Side-chain substitutions in a nanobody against a bacterial YcfA family protein

A methionine, set beside a leucine on a helix near the C terminus, marked the site on this bacterial YcfA family protein. The structures and binding effects described here all came from calculation rather than experiment.

Target sequence: MSKTYFAGLDKNVITTYSYKMTKREKLLSRAKNNPKDLTFDEFQTLLRHAGWTFDHQKGSHQIWYSPNRRRLPVQPGKNGKAKGYQVEQFLVALMEETDGET

Starting nanobody: QVQLVESGGGLVQAGGSLRLSCAASGLISILNVMGWFRQAPGKEREFVAAILVLIGTRYADSVKGRFTISRDNSKNTQYLQMNSLKPEDTAVYYCAASGTFSPRREGKYDYWGQGTQVTVSS

In silico complex, binder last:
Amino acid sequence: MSKTYFAGLDKNVITTYSYKMTKREKLLSRAKNNPKDLTFDEFQTLLRHAGWTFDHQKGSHQIWYSPNRRRLPVQPGKNGKAKGYQVEQFLVALMEETDGET
Amino acid sequence: QVQLVESGGGLVQAGGSLRLSCAASGLISILNVMGWFRQAPGKEREFVAAILVLIGTRYADSVKGRFTISRDNSKNTQYLQMNSLKPEDTAVYYCAASGTFSPRREGKYDYWGQGTQVTVSS
Repeated sequence: MSKTYFAGLDKNVITTYSYKMTKREKLLSRAKNNPKDLTFDEFQTLLRHAGWTFDHQKGSHQIWYSPNRRRLPVQPGKNGKAKGYQVEQFLVALMEETDGET
Repeated sequence: QVQLVESGGGLVQAGGSLRLSCAASGLISILNVMGWFRQAPGKEREFVAAILVLIGTRYADSVKGRFTISRDNSKNTQYLQMNSLKPEDTAVYYCAASGTFSPRREGKYDYWGQGTQVTVSS
């Protein structure tokens, strides 16, 4: 299955020689390039950076909502990692909300 | 908190061009979207264009191919290049910014500039 990937870096961004990506930009870039690379803590941070809100815990699952009230349950994977497919689900949701406002 | 300041509006003949600027200051590290909306007299404010961190650009159908949004990260400034202007592009143009990735819905934007008038004469 092809990785759900946002269009590459925005070609309309003018970057000076000294420009550095912020920590939050680097995190989103890592998730886009390798969804399996994140820890669960990093995934929670990514959700917060995107404006998603934690709603409640149900057993081992945290229930999060997008700014448009899309529900996403997430849970820790092995060794403190995020589950790559849940990061992918988040990225798909993010793109659908970006593109689906008609 | 974020402050947005527009500039570059004015009067231009149909077929002409203008470039709007929007400078952002304050806690800009939380922003994921910067965009432009416009409001013509007697009409609702409508989406024009947006630039999203690491995702790309989005345009209203009415401006595609004529308007180009861009950003200079070193100056925390975005630009709206408006070419082939038409009288129906006459409006007050507003810069806006959001911490979400919802570029087209004005209700998702938390920060707004004061607006700059663009008038396109025939």

Numbering runs sequentially along each chain, without an antibody scheme. The nanobody's CDR2 initially covered that methionine, Met95, and the target's helix around Leu28, while CDR3 reached the target's Pro67, Leu94 and Thr98. Every substitution was in the nanobody, and each design was built from and compared with the reference, meaning the best design so far.

1. With isoleucine 55 to phenylalanine and arginine 105 to alanine, the nanobody was predicted to bind far more tightly. In CDR2, Ile55 had touched only the target's Met95, whereas the broader ring also reached Lys32, Leu94 and Thr98, plausibly covering more nonpolar surface. In CDR3, Ala105 gave up the arginine's hydrogen bond to the target's Asn68. The pose shifted, trading some framework contacts for new CDR3 contacts. Neither substitution could be credited alone, and both entered the reference.

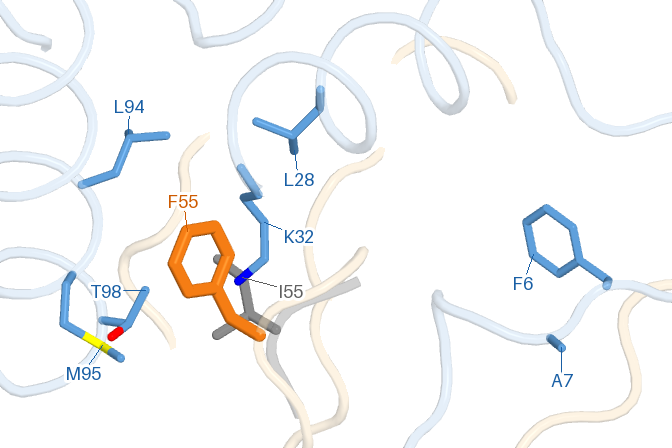
Isoleucine 55 to phenylalanine near the target's Lys32, Leu94, Met95 and Thr98, with the old side chain gray, the new one orange and target residues blue. Here and below, any dashes link polar atoms that lie close in one sampled model; only those that persist from model to model count as bonds in the text.

2. Leucine 52 to tryptophan with leucine 54 to phenylalanine underperformed badly in silico. These CDR2 leucines had rested against the target, Leu52 on Thr98 and Leu54 on Leu28 and Ser29. The variant could not be placed reliably, so crowding by the larger rings was only a possible explanation.

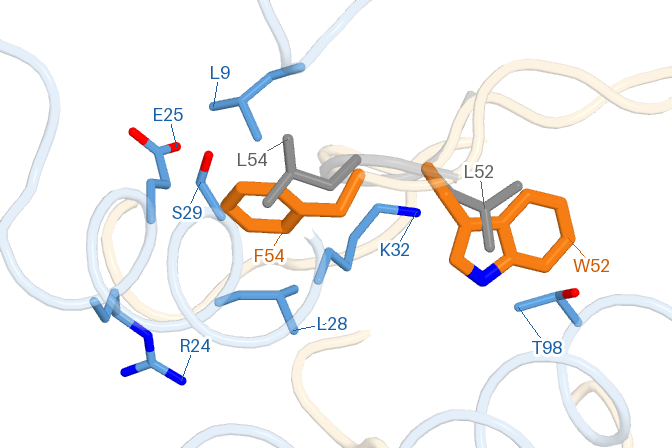
Leucine 52 to tryptophan and leucine 54 to phenylalanine, overlaid on the earlier pose near the target's Leu28, Ser29 and Thr98.

3. After isoleucine 30 to leucine and proline 103 to leucine, predicted affinity decreased sharply. Ile30 in CDR1 had only grazed the target's Arg24, while Pro103 in CDR3 had leaned on its Thr98. Losing proline's rigidity may have mattered, but no dependable pose emerged to show it.

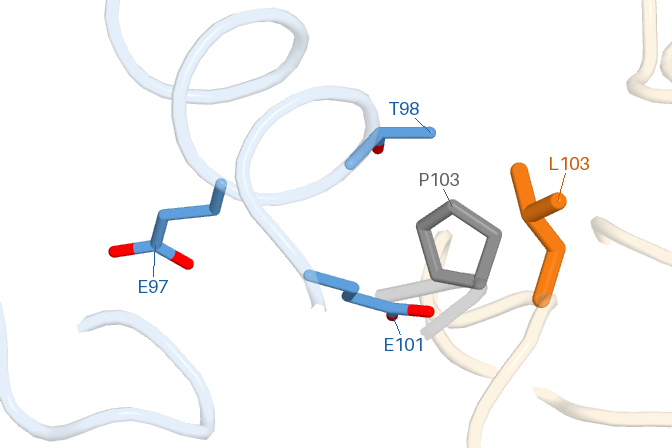
Proline 103 to leucine near the target's Glu97, Thr98 and Glu101.

4. Threonine 100 to leucine made the modelled interface deteriorate greatly. The larger CDR3 side chain kept the contact with the target's Pro67 and added Gly51. However, the pose moved, costing hydrogen bonds from the nanobody's Arg58 and Ser102 to the target's Thr98 backbone and Glu97, respectively. In this background, those losses apparently outweighed the local gain.

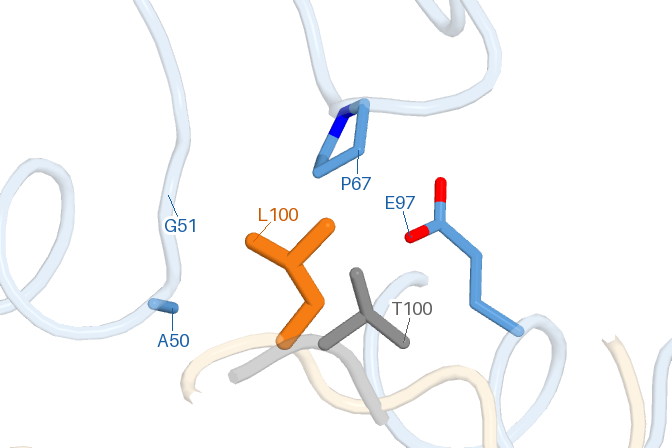
Threonine 100 to leucine beside the target's Gly51 and Pro67.

5. Arginine 58 to lysine plus phenylalanine 101 to leucine was predicted to bind much more weakly. Arg58 in CDR2 had hydrogen-bonded to the target's Thr98 and formed a salt bridge with Asp99. Phe101 in CDR3 had nestled among the target's Leu28, Ala50 and Leu94. Lysine offers fewer hydrogen-bond donors and leucine less surface, but the pose was too uncertain to blame either.

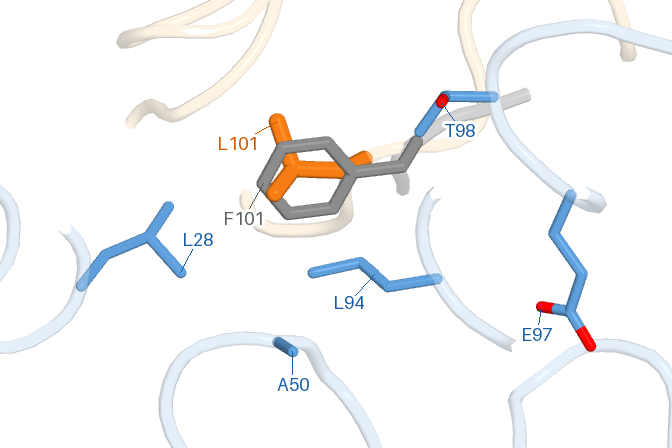
Phenylalanine 101 to leucine among the target's Leu28, Ala50 and Leu94.

6. Glycine 99 to lysine outperformed the reference in silico and was carried forward. This CDR3 position had brushed the target's His49 and Ala50, and lysine added only a glancing contact with Gly51. The pose shifted, but the contacts did not explain the gain.

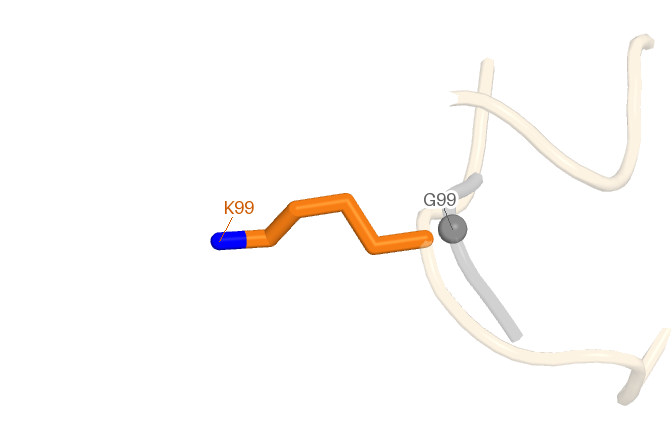
Glycine 99 to lysine, with no target residue close enough to be drawn.

7. Predicted affinity decreased steeply with asparagine 32 to aspartate and phenylalanine 55 to proline. Asn32 in CDR1 had hydrogen-bonded to the backbone of the target's His49, and aspartate lacks its side-chain donor. Proline also removed the ring covering the target's Met95. Either could have hurt, and the resulting placement was unreliable.

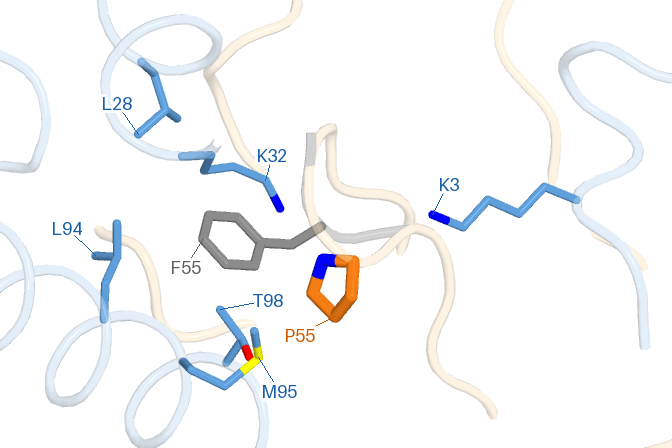
Phenylalanine 55 to proline, overlaid on the earlier pose near the target's Lys32, Leu94 and Met95.

8. Proline 103 to glycine, by itself, underperformed by a wide margin in silico. Contact with the target's Thr98 became faint, the nanobody's Phe55 left Thr98 and gained Leu28, and its Arg58 lost the bond to the Thr98 backbone. In this loop sequence, proline seemed to support its neighbours' contacts.

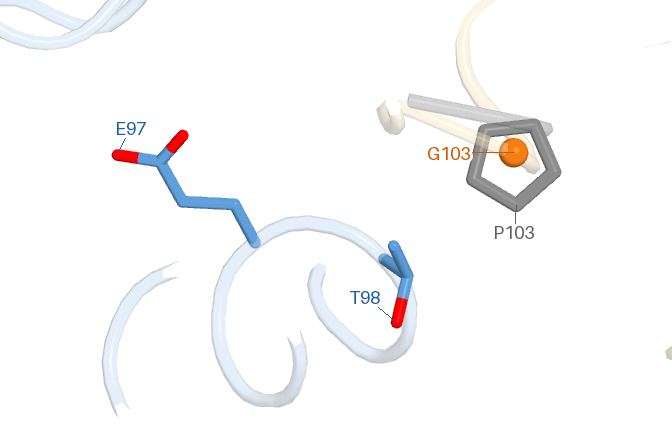
Proline 103 to glycine near the target's Glu97 and Thr98.

9. For serine 29 to asparagine with proline 103 to glycine, the modelled interface deteriorated severely. Position 29 in CDR1 kept its backbone hydrogen bond to the target's Arg24. Gly103 again hardly reached the target's Thr98, and the nanobody's Phe55 and Arg58 lost hold of that residue as the pose shifted.

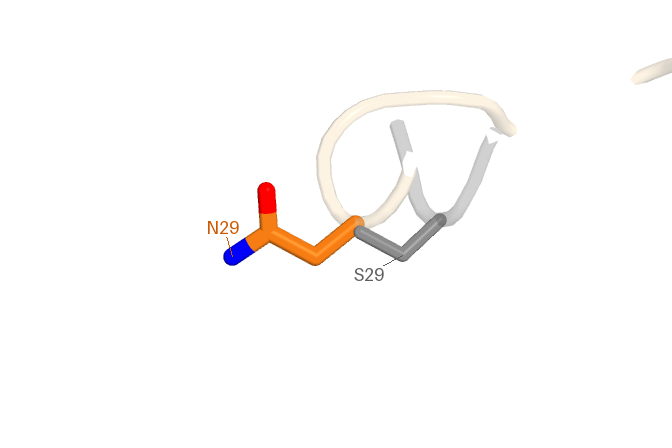
Serine 29 to asparagine, with no target residue near enough to be shown.

10. Serine 29 to asparagine with arginine 104 to lysine left predicted affinity essentially unchanged, and the reference stayed. The bond to the target's Arg24 survived, as suited a backbone interaction. In CDR3, Arg104 had lain against the target's Glu101, while lysine kept the charge but only skimmed Gly100 and Thr102.

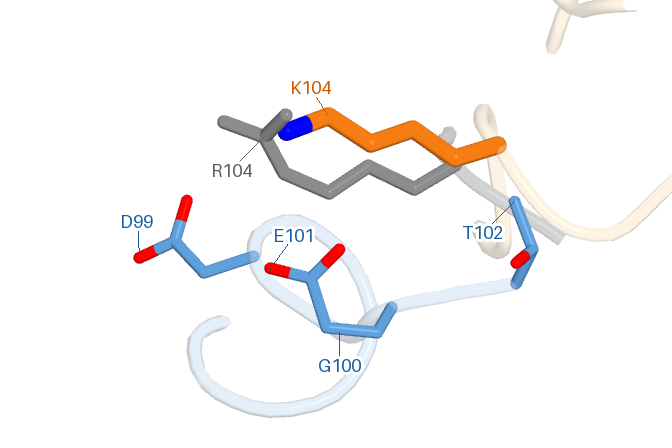
Arginine 104 to lysine near the target's Gly100, Glu101 and Thr102.

11. Proline 103 to aspartate was predicted to bind far more weakly. Proline's contact with the target's Thr98 gave way to faint contacts with Thr98 and Asp99, and the shifted pose broke the salt bridge from the nanobody's Arg58. A carboxylate was probably unwelcome beside this acidic stretch.

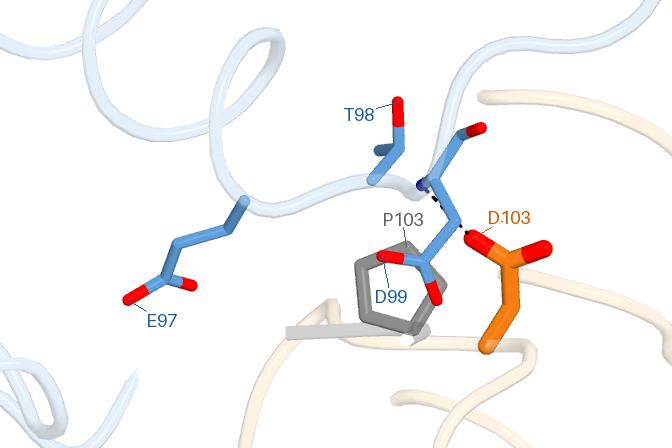
Proline 103 to aspartate near the target's Glu97, Thr98 and Asp99.

12. Combining isoleucine 30 to leucine, valine 53 to glycine, phenylalanine 55 to tyrosine and arginine 58 to glycine decreased predicted affinity drastically. The glycines removed CDR2 side chains that had met the target's Glu25 and Asp99, and tyrosine added a hydroxyl to the ring that had covered Met95. Without a trustworthy pose, the causes could not be separated.

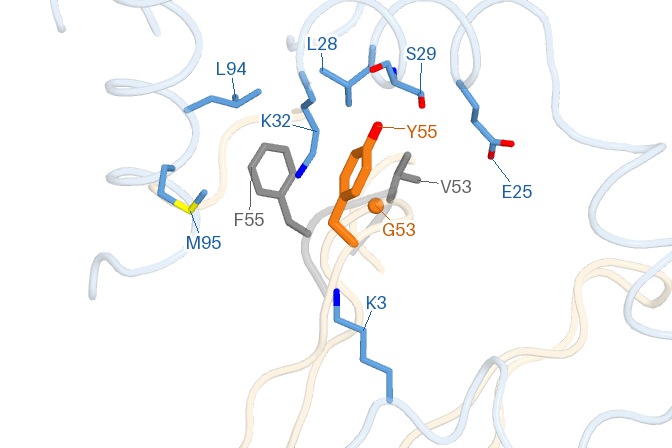
Phenylalanine 55 to tyrosine and valine 53 to glycine, overlaid on the earlier pose near the target's Glu25, Leu28 and Met95.

13. Valine 53 to proline, phenylalanine 55 to valine, serine 102 to threonine and arginine 104 to lysine together underperformed heavily in silico. The original residues had contacted the target's Glu25, Met95, Glu97 and Glu101, respectively. Proline may have distorted CDR2 and valine offered less surface, but the binding mode remained unresolved.

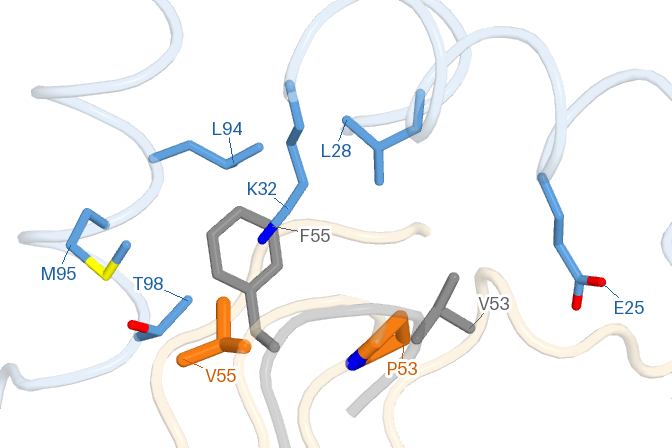
Phenylalanine 55 to valine and valine 53 to proline, overlaid on the earlier pose near the target's Glu25, Leu94 and Met95.

14. With phenylalanine 55 to leucine, lysine 99 to leucine, serine 102 to alanine and proline 103 to phenylalanine, the modelled interface deteriorated markedly. Leu55 kept the target's Met95 but missed Lys32, and Leu99 merely brushed His49. Ala102 lacked the hydroxyl that had bonded to the target's Glu97. Although Phe103 still met the target's Thr98, the pose shifted and polar contacts were lost.

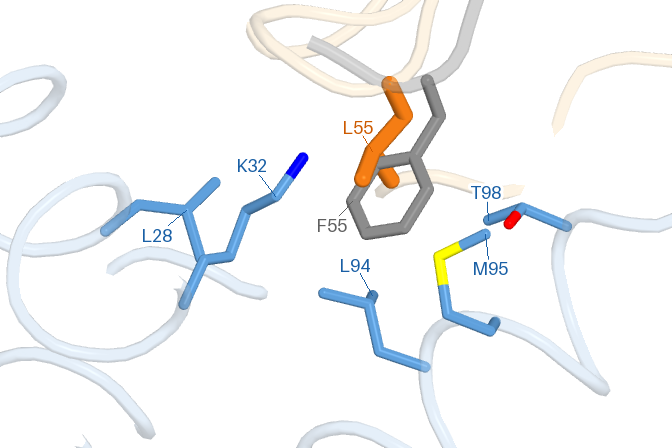
Phenylalanine 55 to leucine near the target's Lys32, Leu94, Met95 and Thr98.

15. With serine 29 to asparagine, threonine 100 to leucine, proline 103 to glycine and arginine 104 to lysine, predicted affinity increased, and all four entered the reference. Asn29 and Leu100 retained their contacts with the target's Arg24 and Pro67. Gly103 left the target's Thr98 and hydrogen-bonded through its backbone to Glu101, as did Lys104. The nanobody's Leu52 and Phe101 gained contact with the target's Met95. Leu100 and Gly103 had each fared poorly alone, so the combination seemed to permit a different loop arrangement.

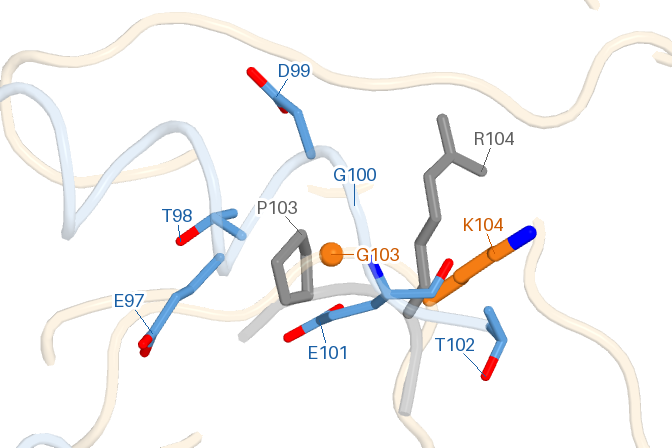
Arginine 104 to lysine and proline 103 to glycine near the target's Thr98, Glu101 and Thr102.

16. Alanine 105 to tyrosine was predicted to bind much more weakly. Ala105 had sat against the target's Glu101 and bonded to it through the backbone, whereas tyrosine made no stable contact. In the shifted pose, the nanobody's Ser102 lost Glu101, and its Leu52 and Phe101 lost Met95. The ring was probably too bulky for this arrangement.

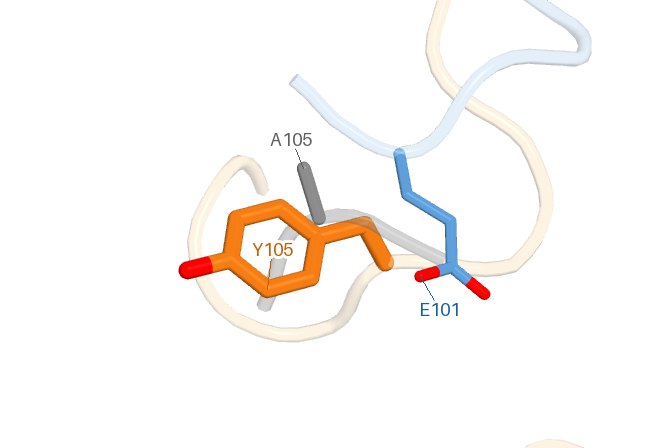
Alanine 105 to tyrosine near the target's Glu101.

Design 15 was the best overall, with a confidently modelled interface and predicted binding far tighter than the starting nanobody's.

Final nanobody: QVQLVESGGGLVQAGGSLRLSCAASGLINILNVMGWFRQAPGKEREFVAAILVLFGTRYADSVKGRFTISRDNSKNTQYLQMNSLKPEDTAVYYCAASKLFSGKAEGKYDYWGQGTQVTVSS

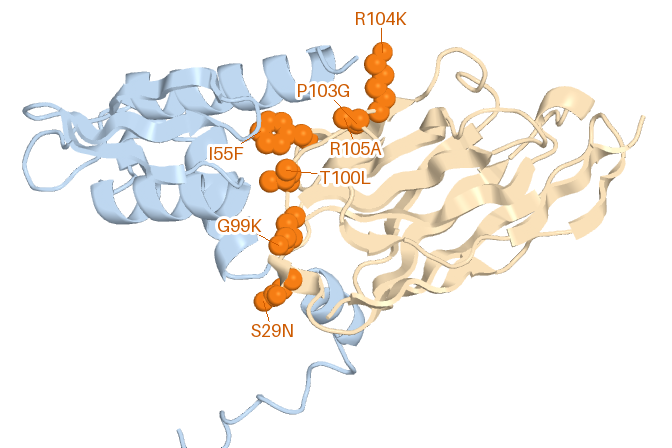
The final complex, with the target pale blue, the nanobody pale orange and side chains that differ from the start as orange spheres.

The predictions favored a hydrophobic core, with the nanobody's Leu52, Leu54, Phe55 and Phe101 covering the target's Leu28, Leu94 and Met95. Around it, they favored the nanobody's Arg58 opposite the target's Asp99 and a hydrogen-bond donor at position 32 for the His49 backbone. Replacements at these positions were only tried in combinations, so individual preferences remained tentative. The nanobody's Lys99 helped for unclear reasons.

The target's Glu101 was best served by a CDR3 that offered backbone hydrogen bonds, with Ser102, Gly103, Lys104 and a small Ala105, plus a salt bridge from Lys108. In the nanobody, the predictions argued against paired aromatics at 52 and 54, an acid at 103, a bulky ring at 105, and introducing Leu100 or Gly103 without the accompanying substitutions.